# Substitutions in a minibinder against prefoldin subunit 1

The target was prefoldin subunit 1: MAAPVDLELKKAFTELQAKVMDTQQKVKLADLQIEQLTKTKKHAHLTDTEVMMLVDETRMYEGVGRMFILQPKGVIHNQLLEKQRIAEEKIKELEQKKSYLERSVKEAEDNIREMLMARRAQ

The starting minibinder was: GPRIEITQDEDGLIRLKMIDSDGEVILTAIADNDGTVIMGVSPDYDQYLNELDNALEEYRAAQ

Predicted complex (target, then binder):
């Protein structure tokens, strides 16, 4: 038995579908960004480990464009630590964004379920 | 002149080694996907920094 068209319910469902699609795209982008940042953090840590194992006589250069700048080992170490910290903070922000987006979709789904349950009780 | 060996790990970190005719590593470099380049060189080998950088740029252009 087909029920009469409920324009309010149809509108809510259409809006949910648009929200789900938009959220899926944003979550997918966030996942890609987290993956890139995780590699950045891993590479900075690995590089720092290798730098700290070098003998003190080793000359260390940082590339800036096509130029090389002689840098103390300690400066490079601190730069690599800071790179890791920044990547971790960005990962945290992206994880929080994903959690918010997923919760927002779940709330919209719950609202439609409530509308359906109320209509079925009538 | 010296030869350059390039390796890249599964996560994209590029390592370069410059090896002289006797098989000794005279220069090493680490480069990541964010454009960070760190080079470690034994004293008296600074003259080869540009050669290693050129090899890195050629490698990246071919990827």
């Amino acid at each position: 038995m087909a029920a009469p068209v409920d324009l309010e319910l149809k509108k809510a469902f259409t809006e949910l579908q648009a929200k789900v699609m938009d959220t899926q795209q944003k979550v997918k982008l966030a996942d890609l960004q987290i993956e890139q940042l995780t590699k950045t953090k891993k590479h900075a840590h690995l590089t720092d480990t290798e730098v700290m194992m070098l003998v003190d006589e080793t000359r260390m250069y940082e590339g800036v464009g096509r130029m090389f700048i002689l840098q103390p080992k300690g400066v490079i170490h601190n730069q690599l630590l800071e790179k890791q910290r920044i990547a971790e903070e960005k990962i945290k922000e992206l994880e929080q964004k994903k959690s918010y987006l997923e919760r927002s979709v779940k709330e919209a789904e719950d609202n439609i379920r409530e509308m359906l349950m109320a209509r079925r009780a009538q | 002149g010296p030869r350059i060996e390039i390796t890249q790990d599964e996560d994209g970190l590029i390592r370069l080694k410059m090896i002289d005719s006797d098989g000794e590593v005279i220069l090493t470099a680490i480069a990541d996907n964010d454009g960070t380049v760190i080079m470690g060189v034994s004293p008296d080998y600074d003259q080869y920094l540009n050669e290693l950088d050129n090899a890195l740029e050629e490698y990246r252009a071919a990827q």

All structures and binding effects described here were computed, and it would take experiments to confirm them.

## A binder loop and the face against the target's helix

The model's output for P43K was impaired binding compared with the starting design. In a binder loop, Pro43 had only grazed the target's Glu57, and lysine did no more than brush the target's Arg59. The binder's own Glu57 also lost contact with target Arg66, but these small changes did not clearly explain the result. Proline stayed.

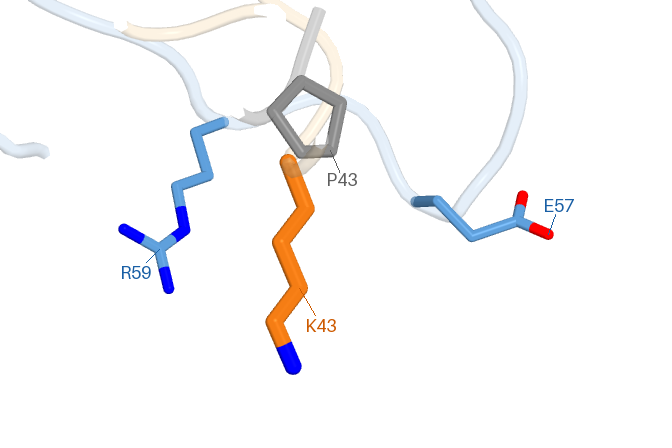
P43K near target Glu57 and Arg59, with the old side chain in gray, the new one in orange and target residues in blue. Here and below, any dashes link polar atoms that lie close in one sampled model; the description keeps to bonds found in a majority of the models.

Here was the deal with I30W: it was predicted to bind better. On the binder's third strand, Ile30 had rested against Thr47 and Glu50 of a target helix. Tryptophan kept both contacts, reached Val51 and hydrogen-bonded to Glu50, so its broad ring probably covered the helix more fully. Although binder Asp46 and Leu49 lost touch with target Tyr61, this variant became the current lead.

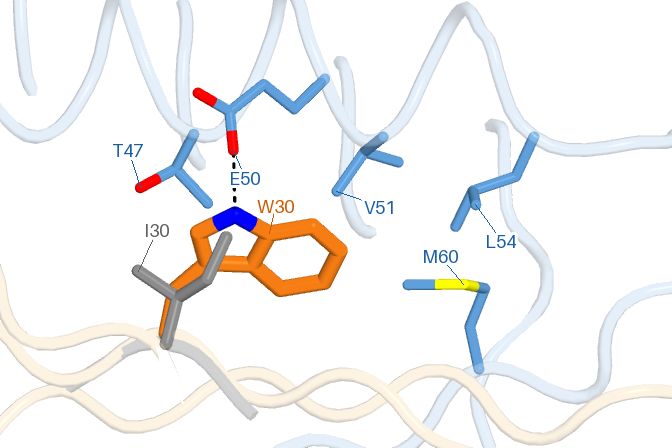
I30W beside target Thr47, Glu50, Val51, Leu54 and Met60.

## Around the target's Tyr61, Phe68 and Arg66

With L49I, the binder appeared in the model to bind more tightly. Leu49, in the binder's helix, had no lasting target contact in the current lead, whereas isoleucine settled against the target's Tyr61 and Phe68. Binder Asp46 also regained its hydrogen bond to Tyr61. Branching closer to the backbone may have suited these aromatic rings, and the substitution was carried forward.

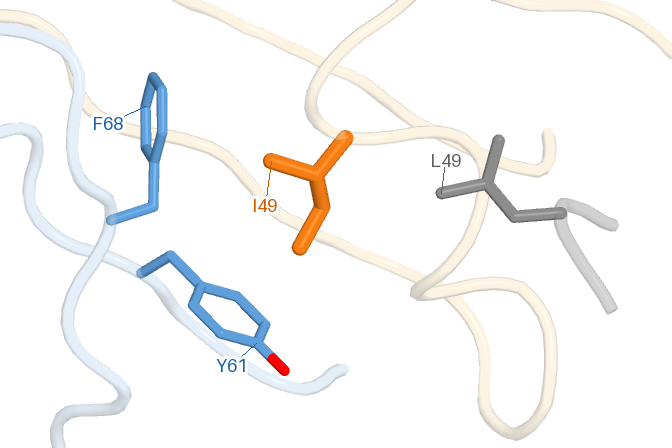
L49I with target Tyr61 and Phe68, the old binder laid onto the new pose.

Had M39I been adopted, the target would have been held equally tightly, by prediction. On the binder's fourth strand, both residues touched target Phe68 and made a backbone hydrogen bond with Tyr61. Either hydrophobic side chain seemed adequate, and methionine remained.

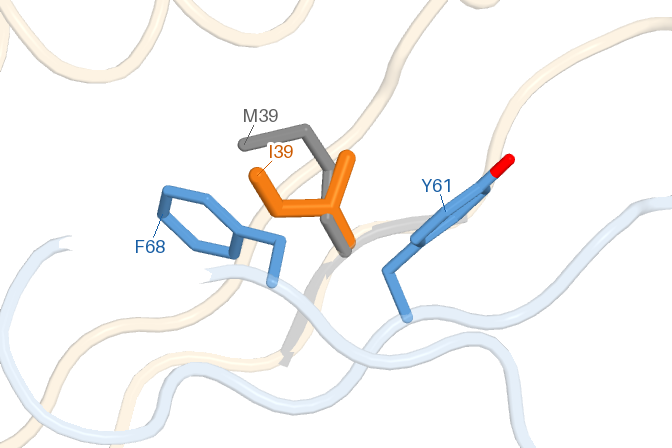
M39I next to target Tyr61 and Phe68.

What E57D did to computed binding was leave it about as it was. Glu57 in the binder's helix had leaned on target Arg66, and the shorter aspartate formed a salt bridge with it. Binder Asn54 lost its hydrogen bond to that arginine, perhaps offsetting the gain. The substitution was not kept.

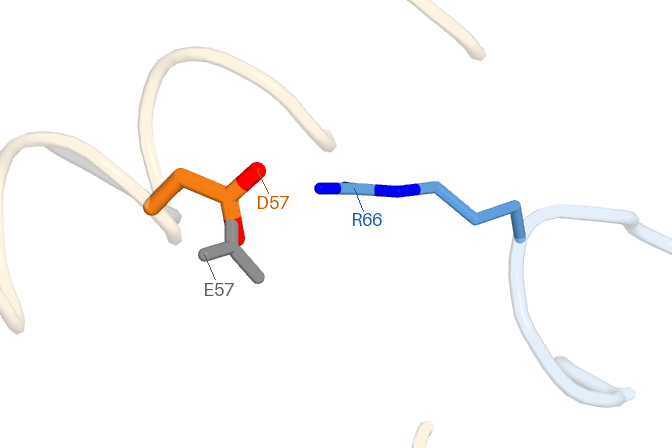
The binder's E57D substitution beside target Arg66.

One would have expected D53Y to bind about as tightly as the current lead. From the binder's helix, Asp53 had paired with the charge of target Arg66 and touched Phe68. Tyrosine kept only the Phe68 contact, and binder Asn54 and Glu57 also let go of Arg66, suggesting that the arginine contributed little. Aspartate stayed.

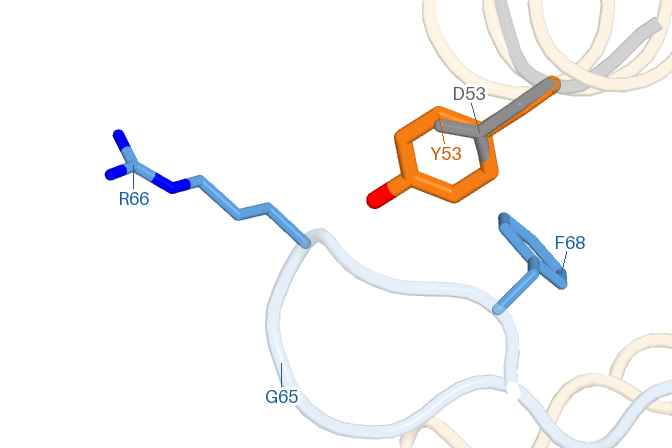
D53Y with target Gly65, Arg66 and Phe68.

## Across the binder's sheet

For R15N, the model returned essentially unaltered binding. Arg15, on the binder's second strand, had formed a salt bridge with target Glu50, while the shorter, neutral asparagine found no regular partner. Binder Trp30 lost its hydrogen bond to Glu50 too, and binder Asp9 replaced Asp11 in contacting target His43. These polar contacts seemed negotiable, and the current lead was unchanged.

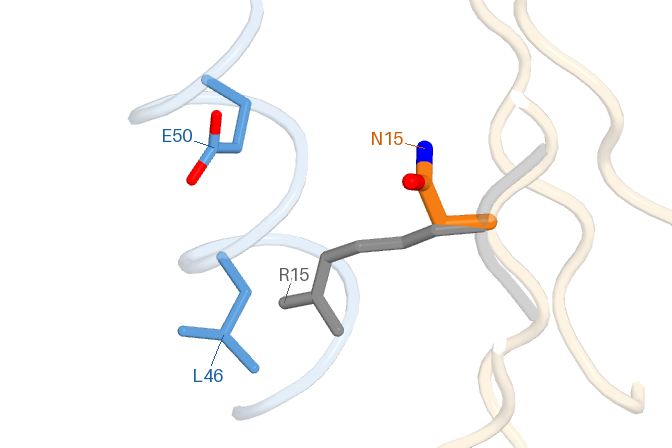
R15N near target Leu46 and Glu50.

The story with V41F was that it bound far worse in the prediction. On the binder's fourth strand, valine and phenylalanine both made a backbone hydrogen bond with target Arg59 and lay against Tyr61, so the contacts did not explain the drop. A bulky ring might have strained the pairing between binder and target strands. Valine was retained.

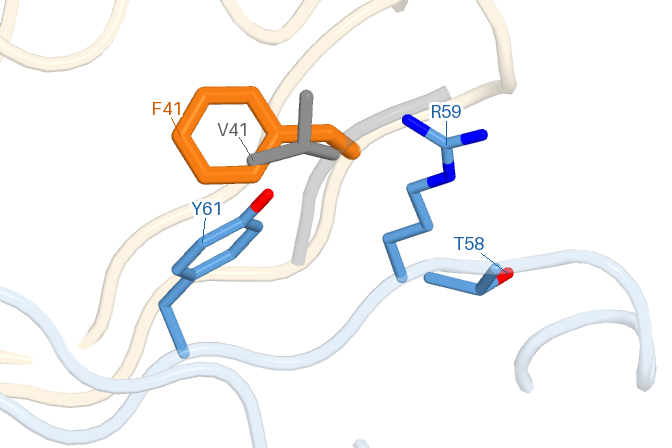
V41F alongside target Thr58, Arg59 and Tyr61.

With L13A, the modelled binder appeared to hold on about as tightly. Leu13, on the second strand, had touched target His43 and Leu46 and made a backbone hydrogen bond to His43. Alanine kept only the packing against His43. Among other shifts, binder Trp30 lost target Leu54 while binder Asp9 gained a hydrogen bond to His43. Leucine's bulk seemed dispensable, though it stayed.

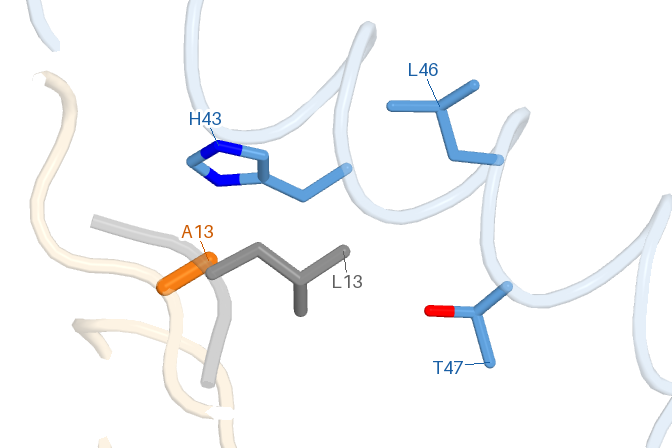
L13A with target His43, Leu46 and Thr47.

Had R15A been taken up, the predicted grip on the target would have been much the same. Like asparagine, alanine gave up the salt bridge to target Glu50, along with binder Trp30's hydrogen bond to that residue, while binder Thr28 picked up target Leu54. Arginine remained, but both variants suggested that tryptophan's advantage came more from packing than from its hydrogen bond.

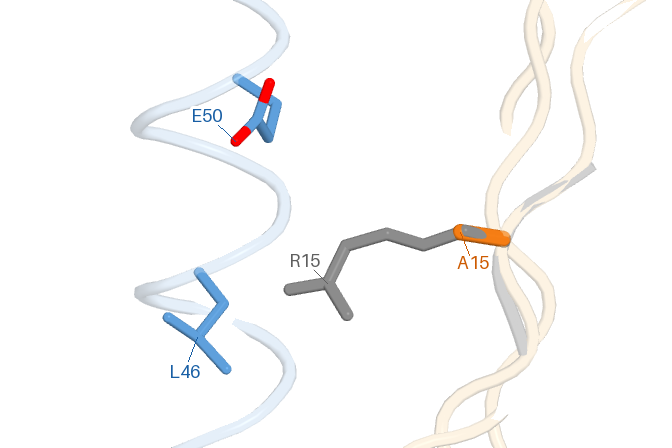
R15A near target Leu46 and Glu50.

## Along the binder's helix

What D53E did to predicted binding was weaken it. Glutamate carried the same charge on a longer side chain, yet it held neither of Asp53's target partners, Arg66 and Phe68. Losses elsewhere included binder Asp46's hydrogen bond to target Tyr61. Since tyrosine had shed the salt bridge without penalty, the missing Phe68 contact or the wider rearrangement was the likelier cause. The variant was set aside.

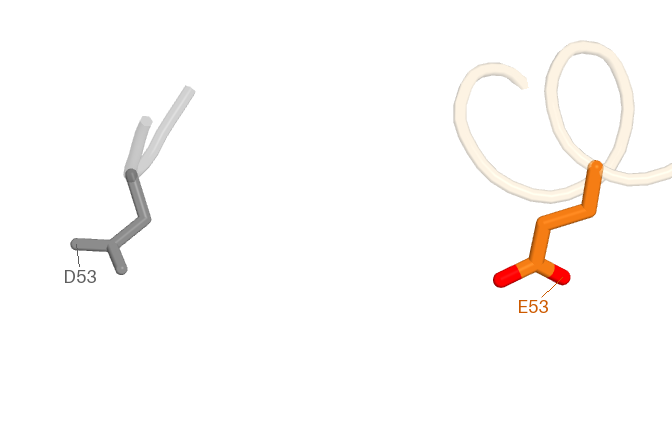
D53E with the old binder laid onto the new pose and no target residue near enough to draw.

One would have expected N54G to match the current lead in binding. Glycine removed the hydrogen bond from binder Asn54 to target Arg66, and binder Asp53 and Glu57 lost their contacts with the arginine as well. This again pointed to a minor role for Arg66. Asparagine was kept.

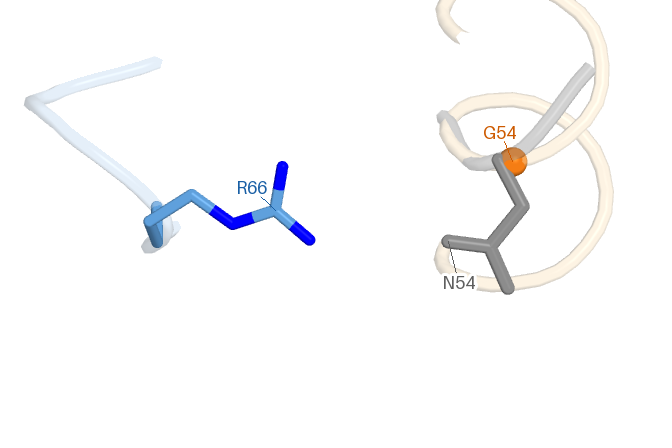
N54G beside target Arg66.

## Facing the target's helices

Model output for D32M showed improved binding. On the binder's third strand, Asp32 had touched and hydrogen-bonded to target His43 and formed a salt bridge with Lys83. Methionine traded the polar bonds for packing against His43 and Ala44, while neighboring binder Asn33 gained hydrogen bonds to target Thr40 and the backbone of Gln36. Burying a charge is costly, so a larger, uncharged residue may have suited this spot. The variant became the current lead.

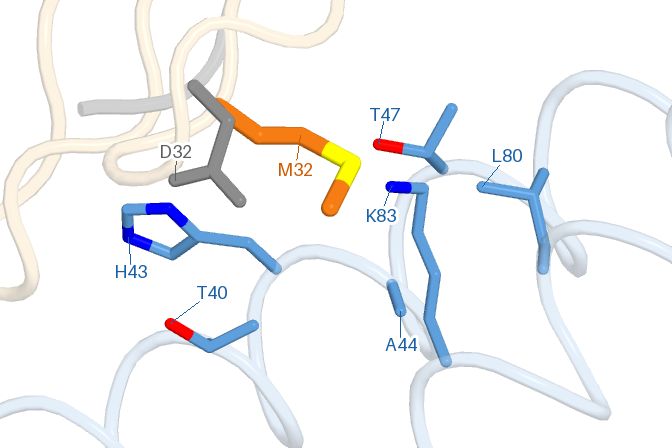
D32M among target Thr40, His43, Ala44, Thr47, Leu80 and Lys83.

As for I38V, the deal was that computed binding stayed about the same. Though one carbon smaller, valine on the binder's fourth strand reached target Thr47 and Ile76 just as isoleucine had. The extra carbon apparently added little, and the current lead stood.

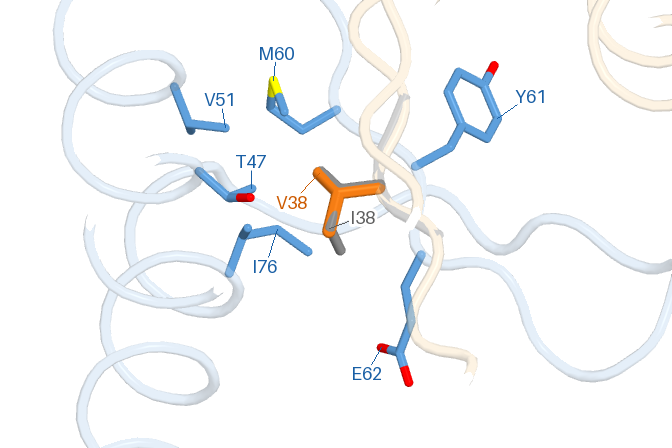
I38V with target Thr47, Val51, Met60, Tyr61, Glu62 and Ile76.

With M32H, the binder appeared to bind just as tightly in the model. Histidine kept the contact with target His43, lost Ala44 and hydrogen-bonded to Thr47 and Lys83. Being larger than aspartate and usually neutral, it fitted the idea that size or the absence of negative charge mattered more here than hydrophobicity alone. Methionine stayed.

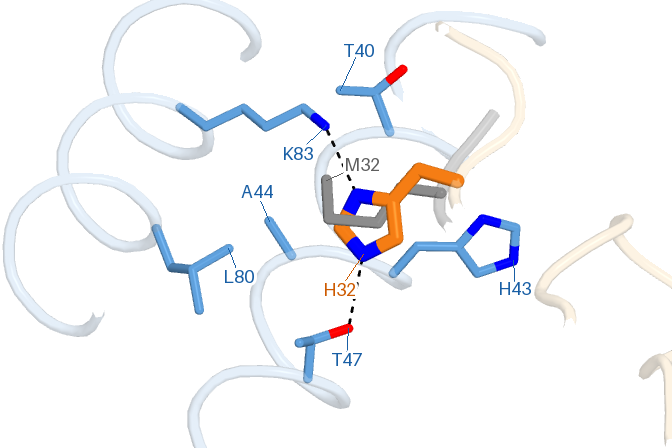
M32H among target Thr40, His43, Ala44, Thr47, Leu80 and Lys83.

Had D9N been adopted, the target would have been held about equally well, according to the prediction. On the binder's first strand, aspartate and asparagine both merely skimmed target Leu46, and the only gain was binder Arg15 resting against target Glu50. Charge seemed unimportant at this fringe position, and aspartate remained.

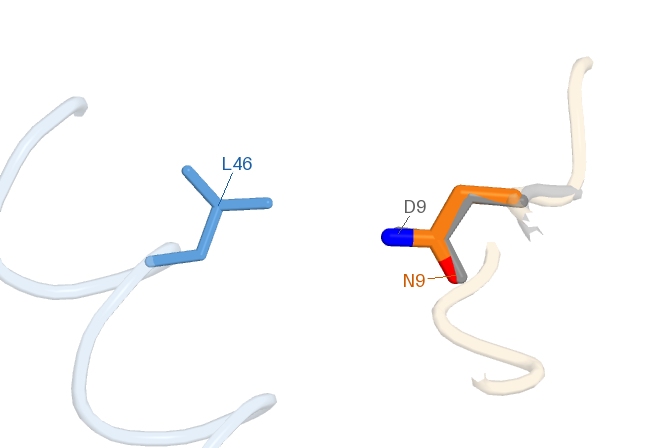
D9N near target Leu46.

## The interface as a whole

The best design combined I30W, L49I and D32M. It was predicted to bind far better than the start, and its interface was modelled with confidence.

Its sequence was: GPRIEITQDEDGLIRLKMIDSDGEVILTAWAMNDGTVIMGVSPDYDQYINELDNALEEYRAAQ

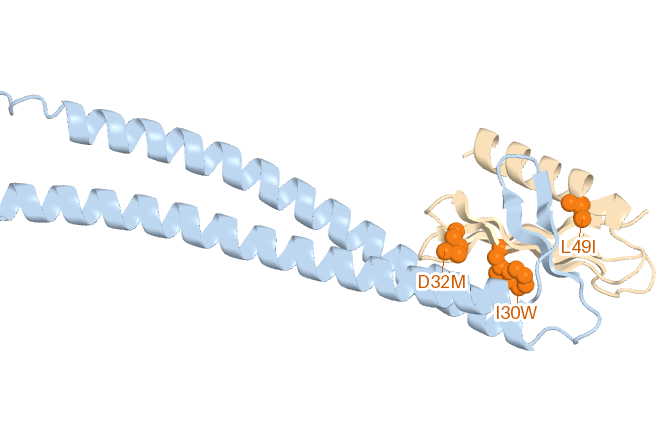
The final complex, with the target in pale blue, the binder in pale orange and side chains that differ from the start as orange spheres.

The predictions favored a binder that paired a strand with the target and packed side chains around it. Binder Val37, Met39 and Val41 made backbone hydrogen bonds with target Gly63, Tyr61 and Arg59, respectively. Along that strand, isoleucine or valine served at position 38, methionine or isoleucine at 39, and compact valine at 41.

Against the target's helix, the preference was for a broad aromatic ring at binder position 30 and a sizable neutral residue, methionine or histidine, at 32. The target's Tyr61 and Phe68 were better met by isoleucine than by leucine at binder position 49, with a residue at 53 that stayed in touch with Phe68. Salt bridges to target Glu50 and Arg66 seemed optional. The choices to avoid, as far as the predictions went, were lysine in place of the binder's Pro43, glutamate at 53 and, above all, bulky phenylalanine at 41.